Designing a minibinder against MoaE

How does a small protein grip a surface where greasy side chains lie beside charged ones? Covering nonpolar groups releases water favorably, but covering a charge or a hydroxyl is costly unless it finds a partner. Our target, the bacterial molybdenum cofactor biosynthesis protein MoaE, poses this problem, with methionine, isoleucine, proline and aromatic rings set among lysine, arginine and aspartate.

Target sequence: MPEDNEKIFARITTSPLSADSAYQFCLSPENGAVNIFIGTVRNEFGGRPVEQIDYQAYPDMAEKILRTILQSACGQWPLNKVYAVHRIGLLKVTEASIVVAVGAGHRGEAFEACRWIMEAIKRDLPVWKKEFFADGSVEWQHAGATAISKK

Starting binder, 66 residues: DEEAERVKKIIRIVVKFFRENKDKEFRKYLVEFGKFRIEKAKEKGELSEADIEELEKIIKKLEKEL

Co-folded model of the target and the binder:
């Protein structure tokens, strides 16, 4: 069956993310819209300067949950292509931590599903981050709002 | 209910990885994540009270096995 898994791409990676790869995955004659969201590392958190962030996860578990999120989106909207990749490891300011792309027949579904996917990632994806502030201090946070202990 | 089924599937994934991995720190993380996700579901109204009770029992059982 040559079309197995052709609709959904979900990955946890240590490599730099590519919005172009997300765009290329979502191209299809049936799509009239591709919506792309890129989450990037900012130079501050809570008014404090940030230099870098260390994102951590258990890759196999996080990838399985990420795939579940994309599958659920496909059950809610008539989507043709859904793509999500979360980067883990040390990221510098401006680097992308997450790329989500949705290809659909029309822009409404693409916008709605992309927003929903991002909210579900914040809620469901077991990724946490260690923020390195410019003053040398370090703090742990769960990406969705609650710190989860690493050790 | 689509929302409830998503949460239940996530908890089943947590249980699966708990059973497959004996590392104490990973197991503690799984229990903490499970608790976090159930609490979020309560805040968002994603689950019935019966489902909450069932899922909390599951996580509590895992916690006892740490």
């Amino acid at each position: 069956m040559p079309e197995d898994n052709e609709k959904i791409f979900a990955r946890i990676t240590t490599s730099p993310l590519s919005a172009d790869s997300a765009y290329q995955f979502c191209l299809s004659p049936e799509n009239g819209a591709v919506n792309i969201f890129i989450g990037t590392v900012r130079n501050e958190f809570g008014g404090r300067p940030v230099e870098q962030i260390d994102y951590q996860a258990y890759p196999d578990m996080a990838e399985k949950i990420l795939r579940t999120i994309l599958q659920s989106a496909c059950g809610q909207w008539p989507l043709n292509k859904v793509y999500a990749v979360h980067r883990i490891g040390l990221l510098k300011v401006t680097e992308a931590s997450i790329v989500v792309a949705v290809g659909a027949g029309h822009r409404g579904e693409a916008f709605e599903a992309c927003r929903w996917i991002m909210e579900a990632i914040k809620r469901d994806l077991p990724v946490w981050k260690k923020e390195f502030f410019a003053d040398g201090s370090v703090e742990w946070q769960h990406a969705g709002a609650t710190a989860i202990s690493k050790k | 209910d689509e929302e409830a089924e998503r949460v239940k599937k996530i908890i089943r994934i947590v249980v699966k990885f708990f059973r497959e991995n004996k590392d104490k720190e990973f197991r503690k993380y799984l229990v903490e994540f499970g608790k976090f996700r159930i609490e979020k579901a309560k805040e968002k109204g994603e689950l019935s009270e019966a489902d909450i009770e069932e899922l909390e029992k599951i996580i509590k059982k895992l916690e006892k096995e740490l």

All structures and binding changes here are computed, not measured. Each candidate is built on and compared with the template, the best design so far. Mutations are always in the binder, and the partners its residues touch belong to the target.

1. Does Glu3→Asp + Tyr29→Phe hurt or help binding? Glu3, in helix 1, has no stable partner. Tyr29, in helix 2, lies against Tyr58, Pro126, Trp128 and Ile148 and hydrogen-bonds to Pro126's backbone. Prediction: it helps greatly, and this becomes the template. Phe29 gives up the hydrogen bond and Ile148 but gains Met61, while Asp3 remains unengaged. A plain ring probably settles better into this nonpolar patch, though the two mutations are not separated.

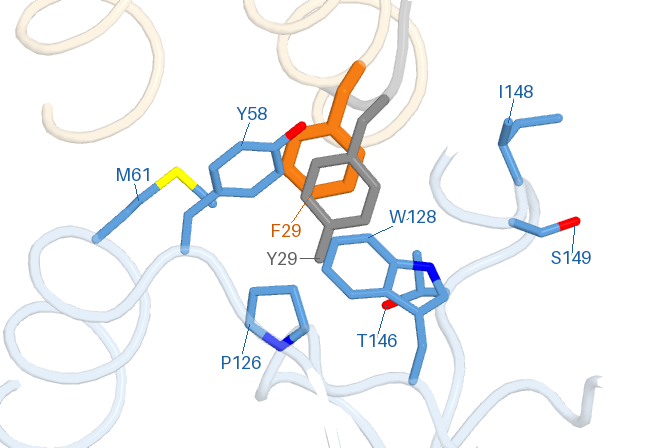
Tyr29→Phe near Tyr58, Met61, Pro126 and Trp128, with the old side chain gray, the new one orange and target residues blue. In every panel, a dashed line is a polar contact in that particular model; the description keeps to bonds found in a majority of the models.

2. Would Phe26→Ala + Phe33→Tyr impair recognition? Both sit in helix 2, Phe26 against Tyr58 and Met61, Phe33 against Ile65 and Pro126. Prediction: yes, severely, so the template stands. Ala26 loses Met61, whereas Tyr33 adds Met61, Ile148 and a hydrogen bond to Asp124's backbone. The likelier culprit is position 26, where a methyl group cannot fill a ring's space.

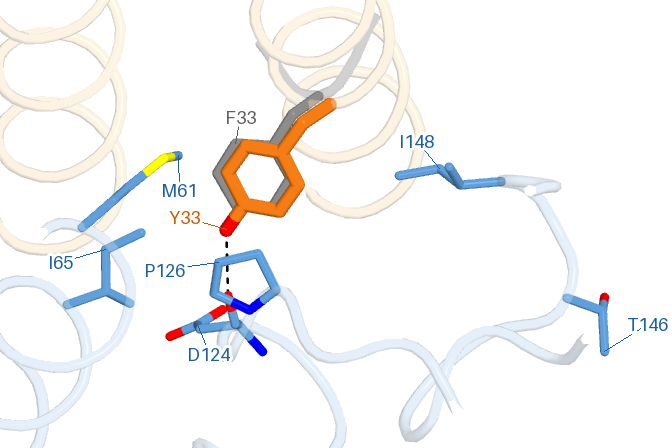
Phe33→Tyr with the target's Met61, Ile65, Asp124 and Pro126.

3. Should we worry about Lys16→Gln + Glu25→Tyr? Lys16 in helix 1 only grazes Lys64, and Glu25 in helix 2 grazes Lys151. Prediction: yes, binding worsens, and neither mutation is kept. Gln16 still brushes Lys64, and Tyr25 finds no lasting partner. Such marginal contacts do not explain the loss.

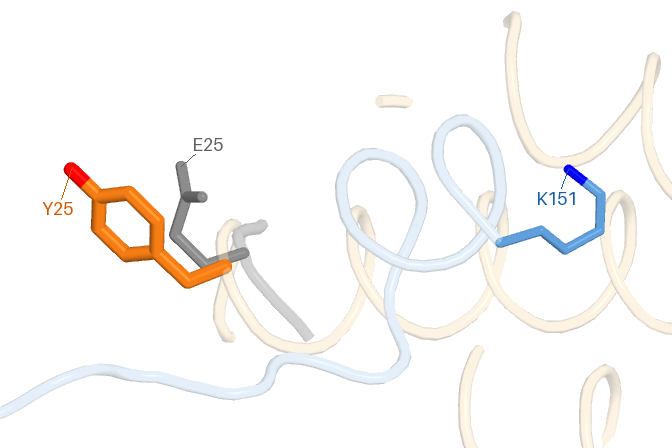
Glu25→Tyr with the target's Lys151.

4. Is Leu30→Tyr + Lys40→Arg a help or a hindrance? In helix 2, Leu30 rests on Met61 and Lys40 on Arg123. Prediction: a major hindrance, so we keep the template. Tyr30 retains Met61, but Arg40 hardly reaches Arg123, and the binder's first helix loses contacts with Gln71, Ser72 and Gly75. The bulkier side chains may nudge the whole binder out of position.

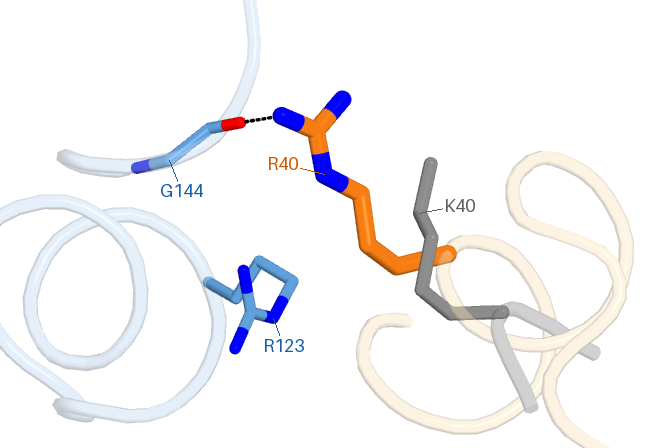
Lys40→Arg with the target's Arg123 and Gly144.

5. Is it true that Glu2→His + Lys16→Asp would weaken recognition? Glu2, at the start of helix 1, touches Gly75 and Gln76, while Lys16 skims Lys64. Prediction: no, recognition improves, and both mutations enter the template. His2 keeps those neighbors and adds a hydrogen bond to Gly75's backbone. Asp16 has no stable contact, but removing a positive charge near the target's Lys64 may ease repulsion. Either could contribute.

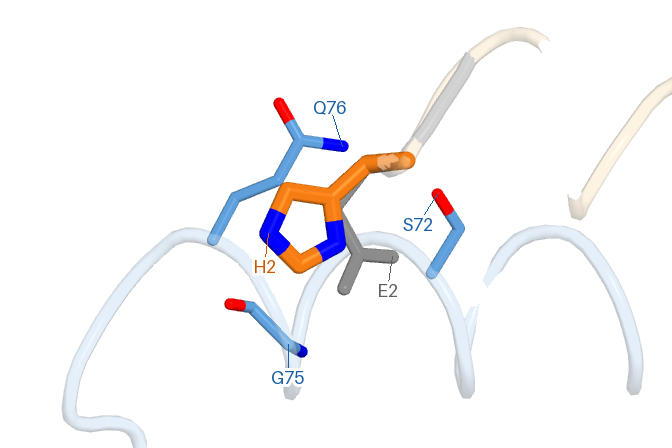
Glu2→His with the target's Ser72, Gly75 and Gln76.

6. Might Phe29→Leu + Phe36→Ala spoil binding? In helix 2, Phe29 meets Tyr58, Met61 and Trp128, and Phe36 meets Ile148. Prediction: yes, binding weakens, and the template is unchanged. Leu29 touches Tyr58 and Ile148 but loses Met61 and Trp128, and Ala36 touches Thr146 instead of Ile148. The binder's Phe26 and Phe33 also slip off Met61, suggesting that its rings cover that methionine as a group.

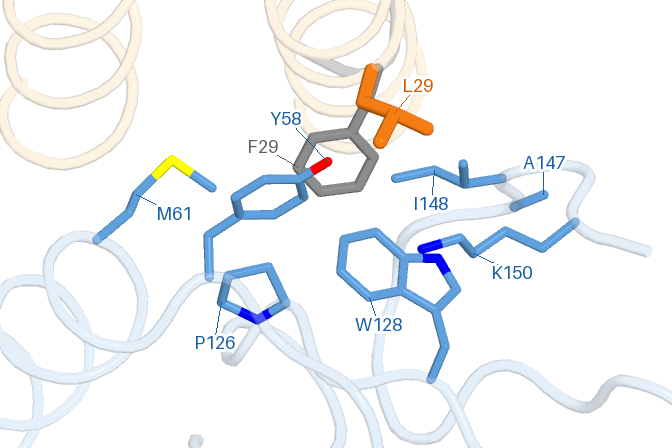
Phe29→Leu with the target's Tyr58, Met61, Trp128 and Ile148.

7. Does His2→Gln + Glu25→Met help or hurt? His2 touches Gly75 and Gln76 and bonds to Gly75's backbone, while Glu25 brushes Tyr58. Prediction: it hurts, so we set it aside. Gln2 preserves those contacts, hydrogen bond included, and Met25 has no stable partner. The contacts offer no clear explanation, but the bond alone evidently does not secure the template's performance.

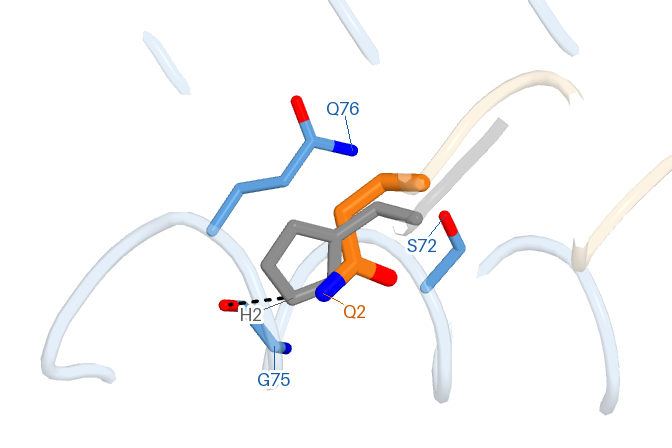
His2→Gln with the target's Ser72, Gly75 and Gln76.

8. Would recognition suffer with His2→Glu + Glu46→Met? His2 has its hydrogen bond to Gly75, and Glu46, in a binder loop, forms a salt bridge with Arg123. Prediction: it would, and the template stays. Glu2 still touches Gly75 and Gln76 without the bond, and Met46 is unengaged. An ionized carboxylate cannot donate a hydrogen bond, nor can methionine pair with a charge, so either loss could matter.

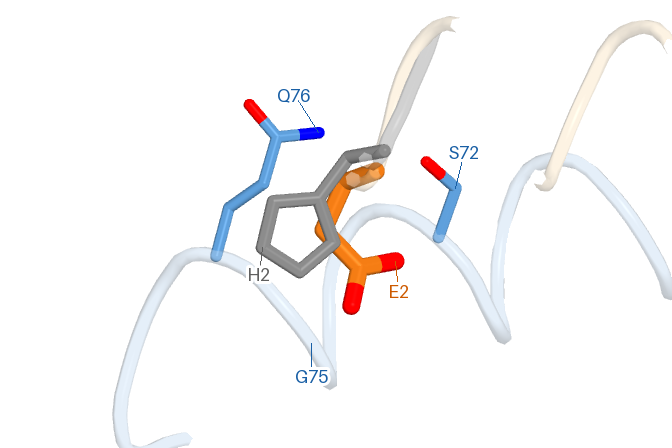
His2→Glu with the target's Ser72, Gly75 and Gln76.

9. Is Ile10→Val + Ile13→Leu cause for concern? Along helix 1, Ile10 contacts Ile65 and Asp124, and Ile13 contacts Lys64 and Ile65. Prediction: yes, binding falls sharply, and both mutations are dropped. Leu13 keeps its partners, but Val10 no longer reaches Ile65. The binder's Phe33 also loses Ile65, and Phe29 loses Met61. In tight packing, one missing carbon or a moved branch may unsettle the neighbors.

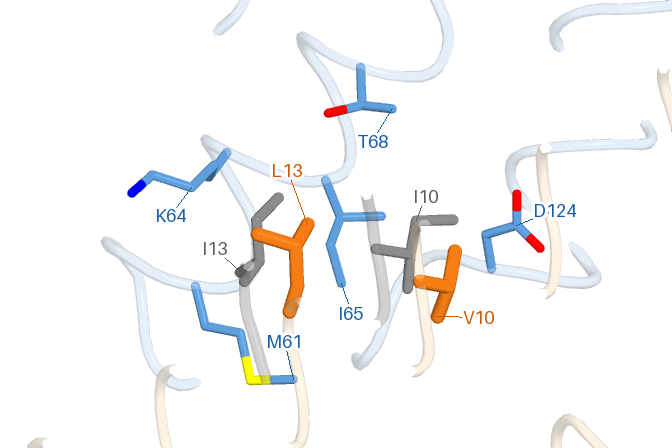
Ile10→Val + Ile13→Leu with the target's Lys64, Ile65, Thr68 and Asp124.

10. Which way does Ile10→Arg + Phe29→Tyr move binding? Ile10 lies on Ile65 and Asp124, and Phe29 on Tyr58, Met61 and Trp128. Prediction: steeply downward, leaving the template in place. The model cannot place this binder reliably, so no new contacts can be described. Adding a charge and a hydroxyl to largely nonpolar packing plausibly costs too much.

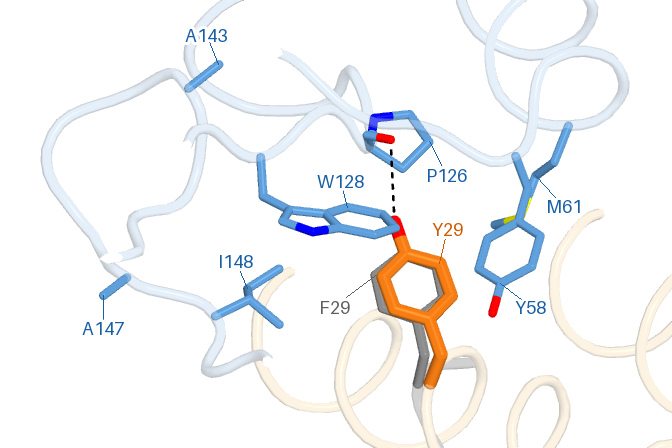
Phe29→Tyr with the target's Tyr58, Met61, Pro126 and Trp128.

11. Does Phe26→Tyr + Phe33→Arg impair recognition? Phe26 covers Tyr58 and Met61, and Phe33 covers Met61, Ile65 and Pro126. Prediction: yes, heavily, and the template holds. Tyr26 retains only Tyr58. Arg33 keeps Pro126 and bonds to Asp124's backbone but abandons Met61 and Ile65. A hydrogen bond apparently cannot repay so much lost hydrophobic contact.

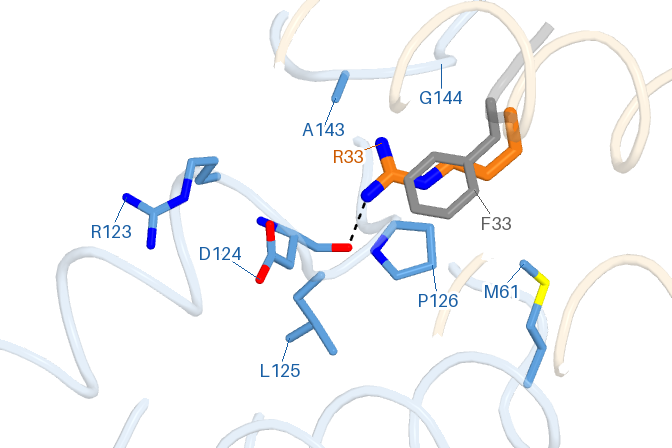
Phe33→Arg with the target's Met61, Asp124 and Pro126.

12. Need we worry about Phe33→Tyr alone? The existing ring sits against Met61, Ile65 and Pro126. Prediction: no, binding strengthens, giving a new template. Tyr33 keeps those partners, adds Ile148 and hydrogen-bonds to Asp124's backbone, apparently gaining a polar anchor while preserving the ring's packing. The gain belongs to this mutation, and it comes although the binder's Glu46 loses its salt bridge. It also points to Phe26→Ala as the liability in candidate 2.

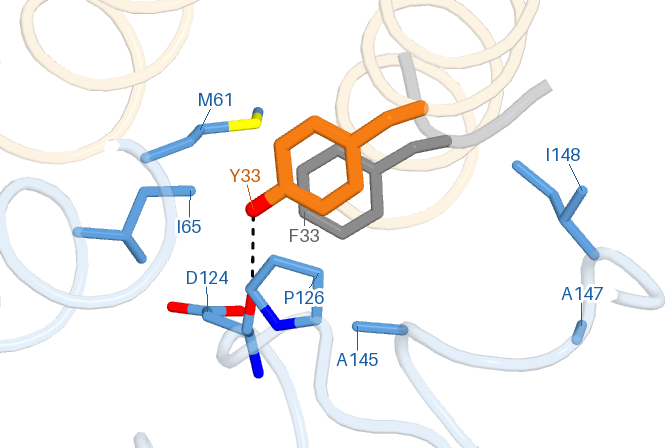
Phe33→Tyr with the target's Met61, Ile65, Asp124, Pro126 and Ile148.

13. Does Arg6→Leu + Leu30→Phe hurt or help? Arg6, in helix 1, touches Ser72 and Trp116 and forms a salt bridge with Asp124, close to the like-charged Arg123. Leu30 rests on Met61. Prediction: it hurts, and we retain the template. Leu6 meets Thr68, Ile69 and Trp116 without the salt bridge, and Phe30 adds Tyr58. However, the binder's Phe29 loses Pro126 and Ile148, and its Tyr33 loses Met61. A ring at position 30 may crowd these neighbors.

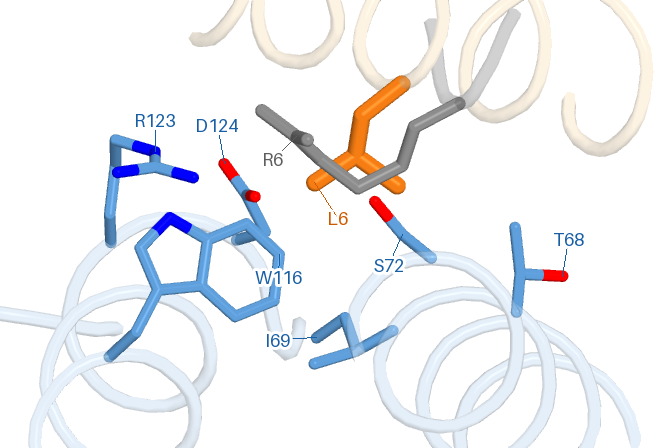
Arg6→Leu with the target's Thr68, Ile69, Trp116, Arg123 and Asp124.

14. Would Glu25→Lys + Lys40→Leu undermine recognition? Glu25 currently has no stable partner, and Lys40 leans on Arg123. Prediction: no, recognition stays about level, and the template is not replaced. Lys25 just brushes Tyr58, while Leu40 still leans on Arg123. That contact probably relies on the side chain's carbons more than its charge.

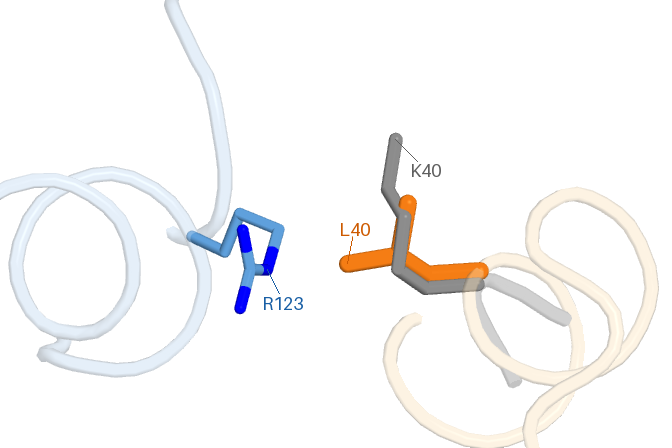
Lys40→Leu with the target's Arg123.

15. Could Arg6→Leu + Ile10→Leu wreck binding? Arg6 touches Ser72 and Trp116 and pairs with Asp124 beside Arg123. In this template, Ile10 only skims Ile65, Thr68 and Asp124. Prediction: no, binding improves, and this becomes the template. Leu6 rests on Trp116, and Leu10 sits properly against Ile65 and Asp124. Snugger packing and relief from Arg123's repulsion may outweigh the lost salt bridge. Leu6 also appears in candidate 13, so its companion mutation clearly matters.

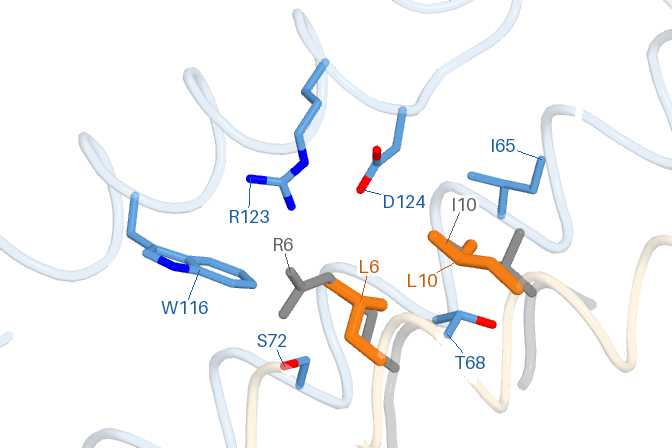
Arg6→Leu + Ile10→Leu with the target's Ile65, Trp116, Arg123 and Asp124.

16. Does Glu32→Phe + Arg37→Asp strengthen or weaken binding? In helix 2, Glu32 touches Ile148, while Arg37 lies against the like-charged Arg123 and forms a salt bridge with Asp124. Prediction: it weakens binding, so neither mutation is adopted. Phe32 contacts His142 instead of Ile148, and Asp37 puts a negative charge near Asp124. Turning that attraction into repulsion is a likely cost.

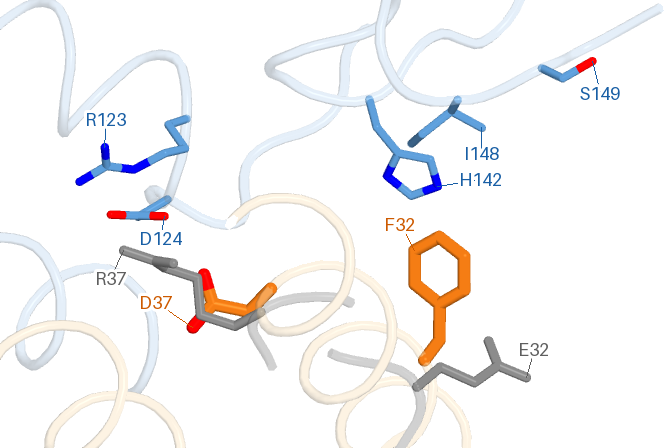
Glu32→Phe + Arg37→Asp with the target's Arg123, Asp124, His142 and Ile148.

17. Would Glu25→Asp + Phe36→Leu harm recognition? Glu25 grazes Tyr58 and Lys151, and Phe36 lies on Gly144 and Ala145. Prediction: no, recognition is roughly unchanged, and the template remains. Asp25 grazes the same residues, while Leu36 moves to Thr146, Ala147 and Ile148. This target loop seems able to accommodate either nonpolar shape.

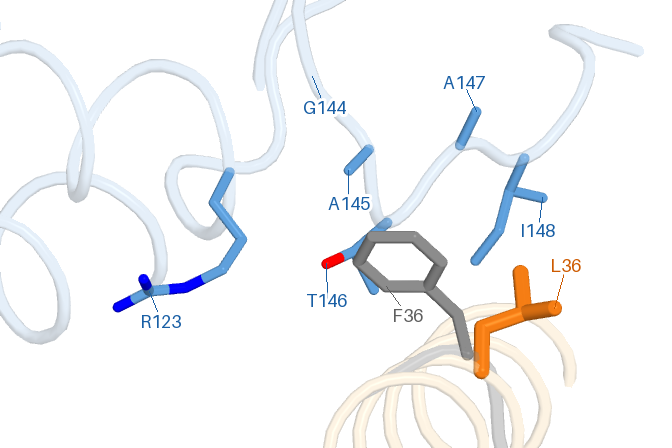
Phe36→Leu with the target's loop from Gly144 to Ile148.

The best design overall is candidate 15, which carries Glu2→His + Glu3→Asp + Arg6→Leu + Ile10→Leu + Lys16→Asp + Tyr29→Phe + Phe33→Tyr. It is predicted to bind far better than the start, with a confidently modelled interface.

Final sequence: DHDAELVKKLIRIVVDFFRENKDKEFRKFLVEYGKFRIEKAKEKGELSEADIEELEKIIKKLEKEL

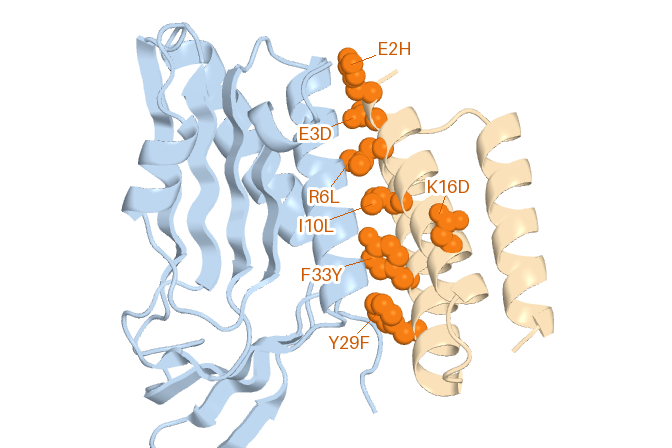
The final complex, with the target pale blue, the binder pale orange and side chains that differ from the start as orange spheres.

So what does MoaE want? The predictions favor close nonpolar packing over its Tyr58, Met61, Ile65, Pro126 and Trp128. The binder supplies phenylalanines at 26 and 29, a compact leucine at 30, and Leu10 and Ile13 against the target's Ile65. Its Leu6 covers the target's Trp116, and its Phe17, never varied, lies over Asp60, Met61 and Lys64.

They also favor polar groups with a definite partner: the binder's Tyr33 bonded to Asp124's backbone, Arg37 paired with Asp124's side chain, and His2 bonded to Gly75's backbone. Binder positions 36 and 40 appear to tolerate leucine, and position 25 accepts either charge.

Only Tyr33 is tested alone, so the cautions are inferences from paired mutations. The predictions argue against shrinking binder positions 10, 26 or 29, adding hydroxyls at 26 or 29, placing a ring at 30, putting arginine at 10 or 33, and setting an acid at 37 opposite the target's Asp124.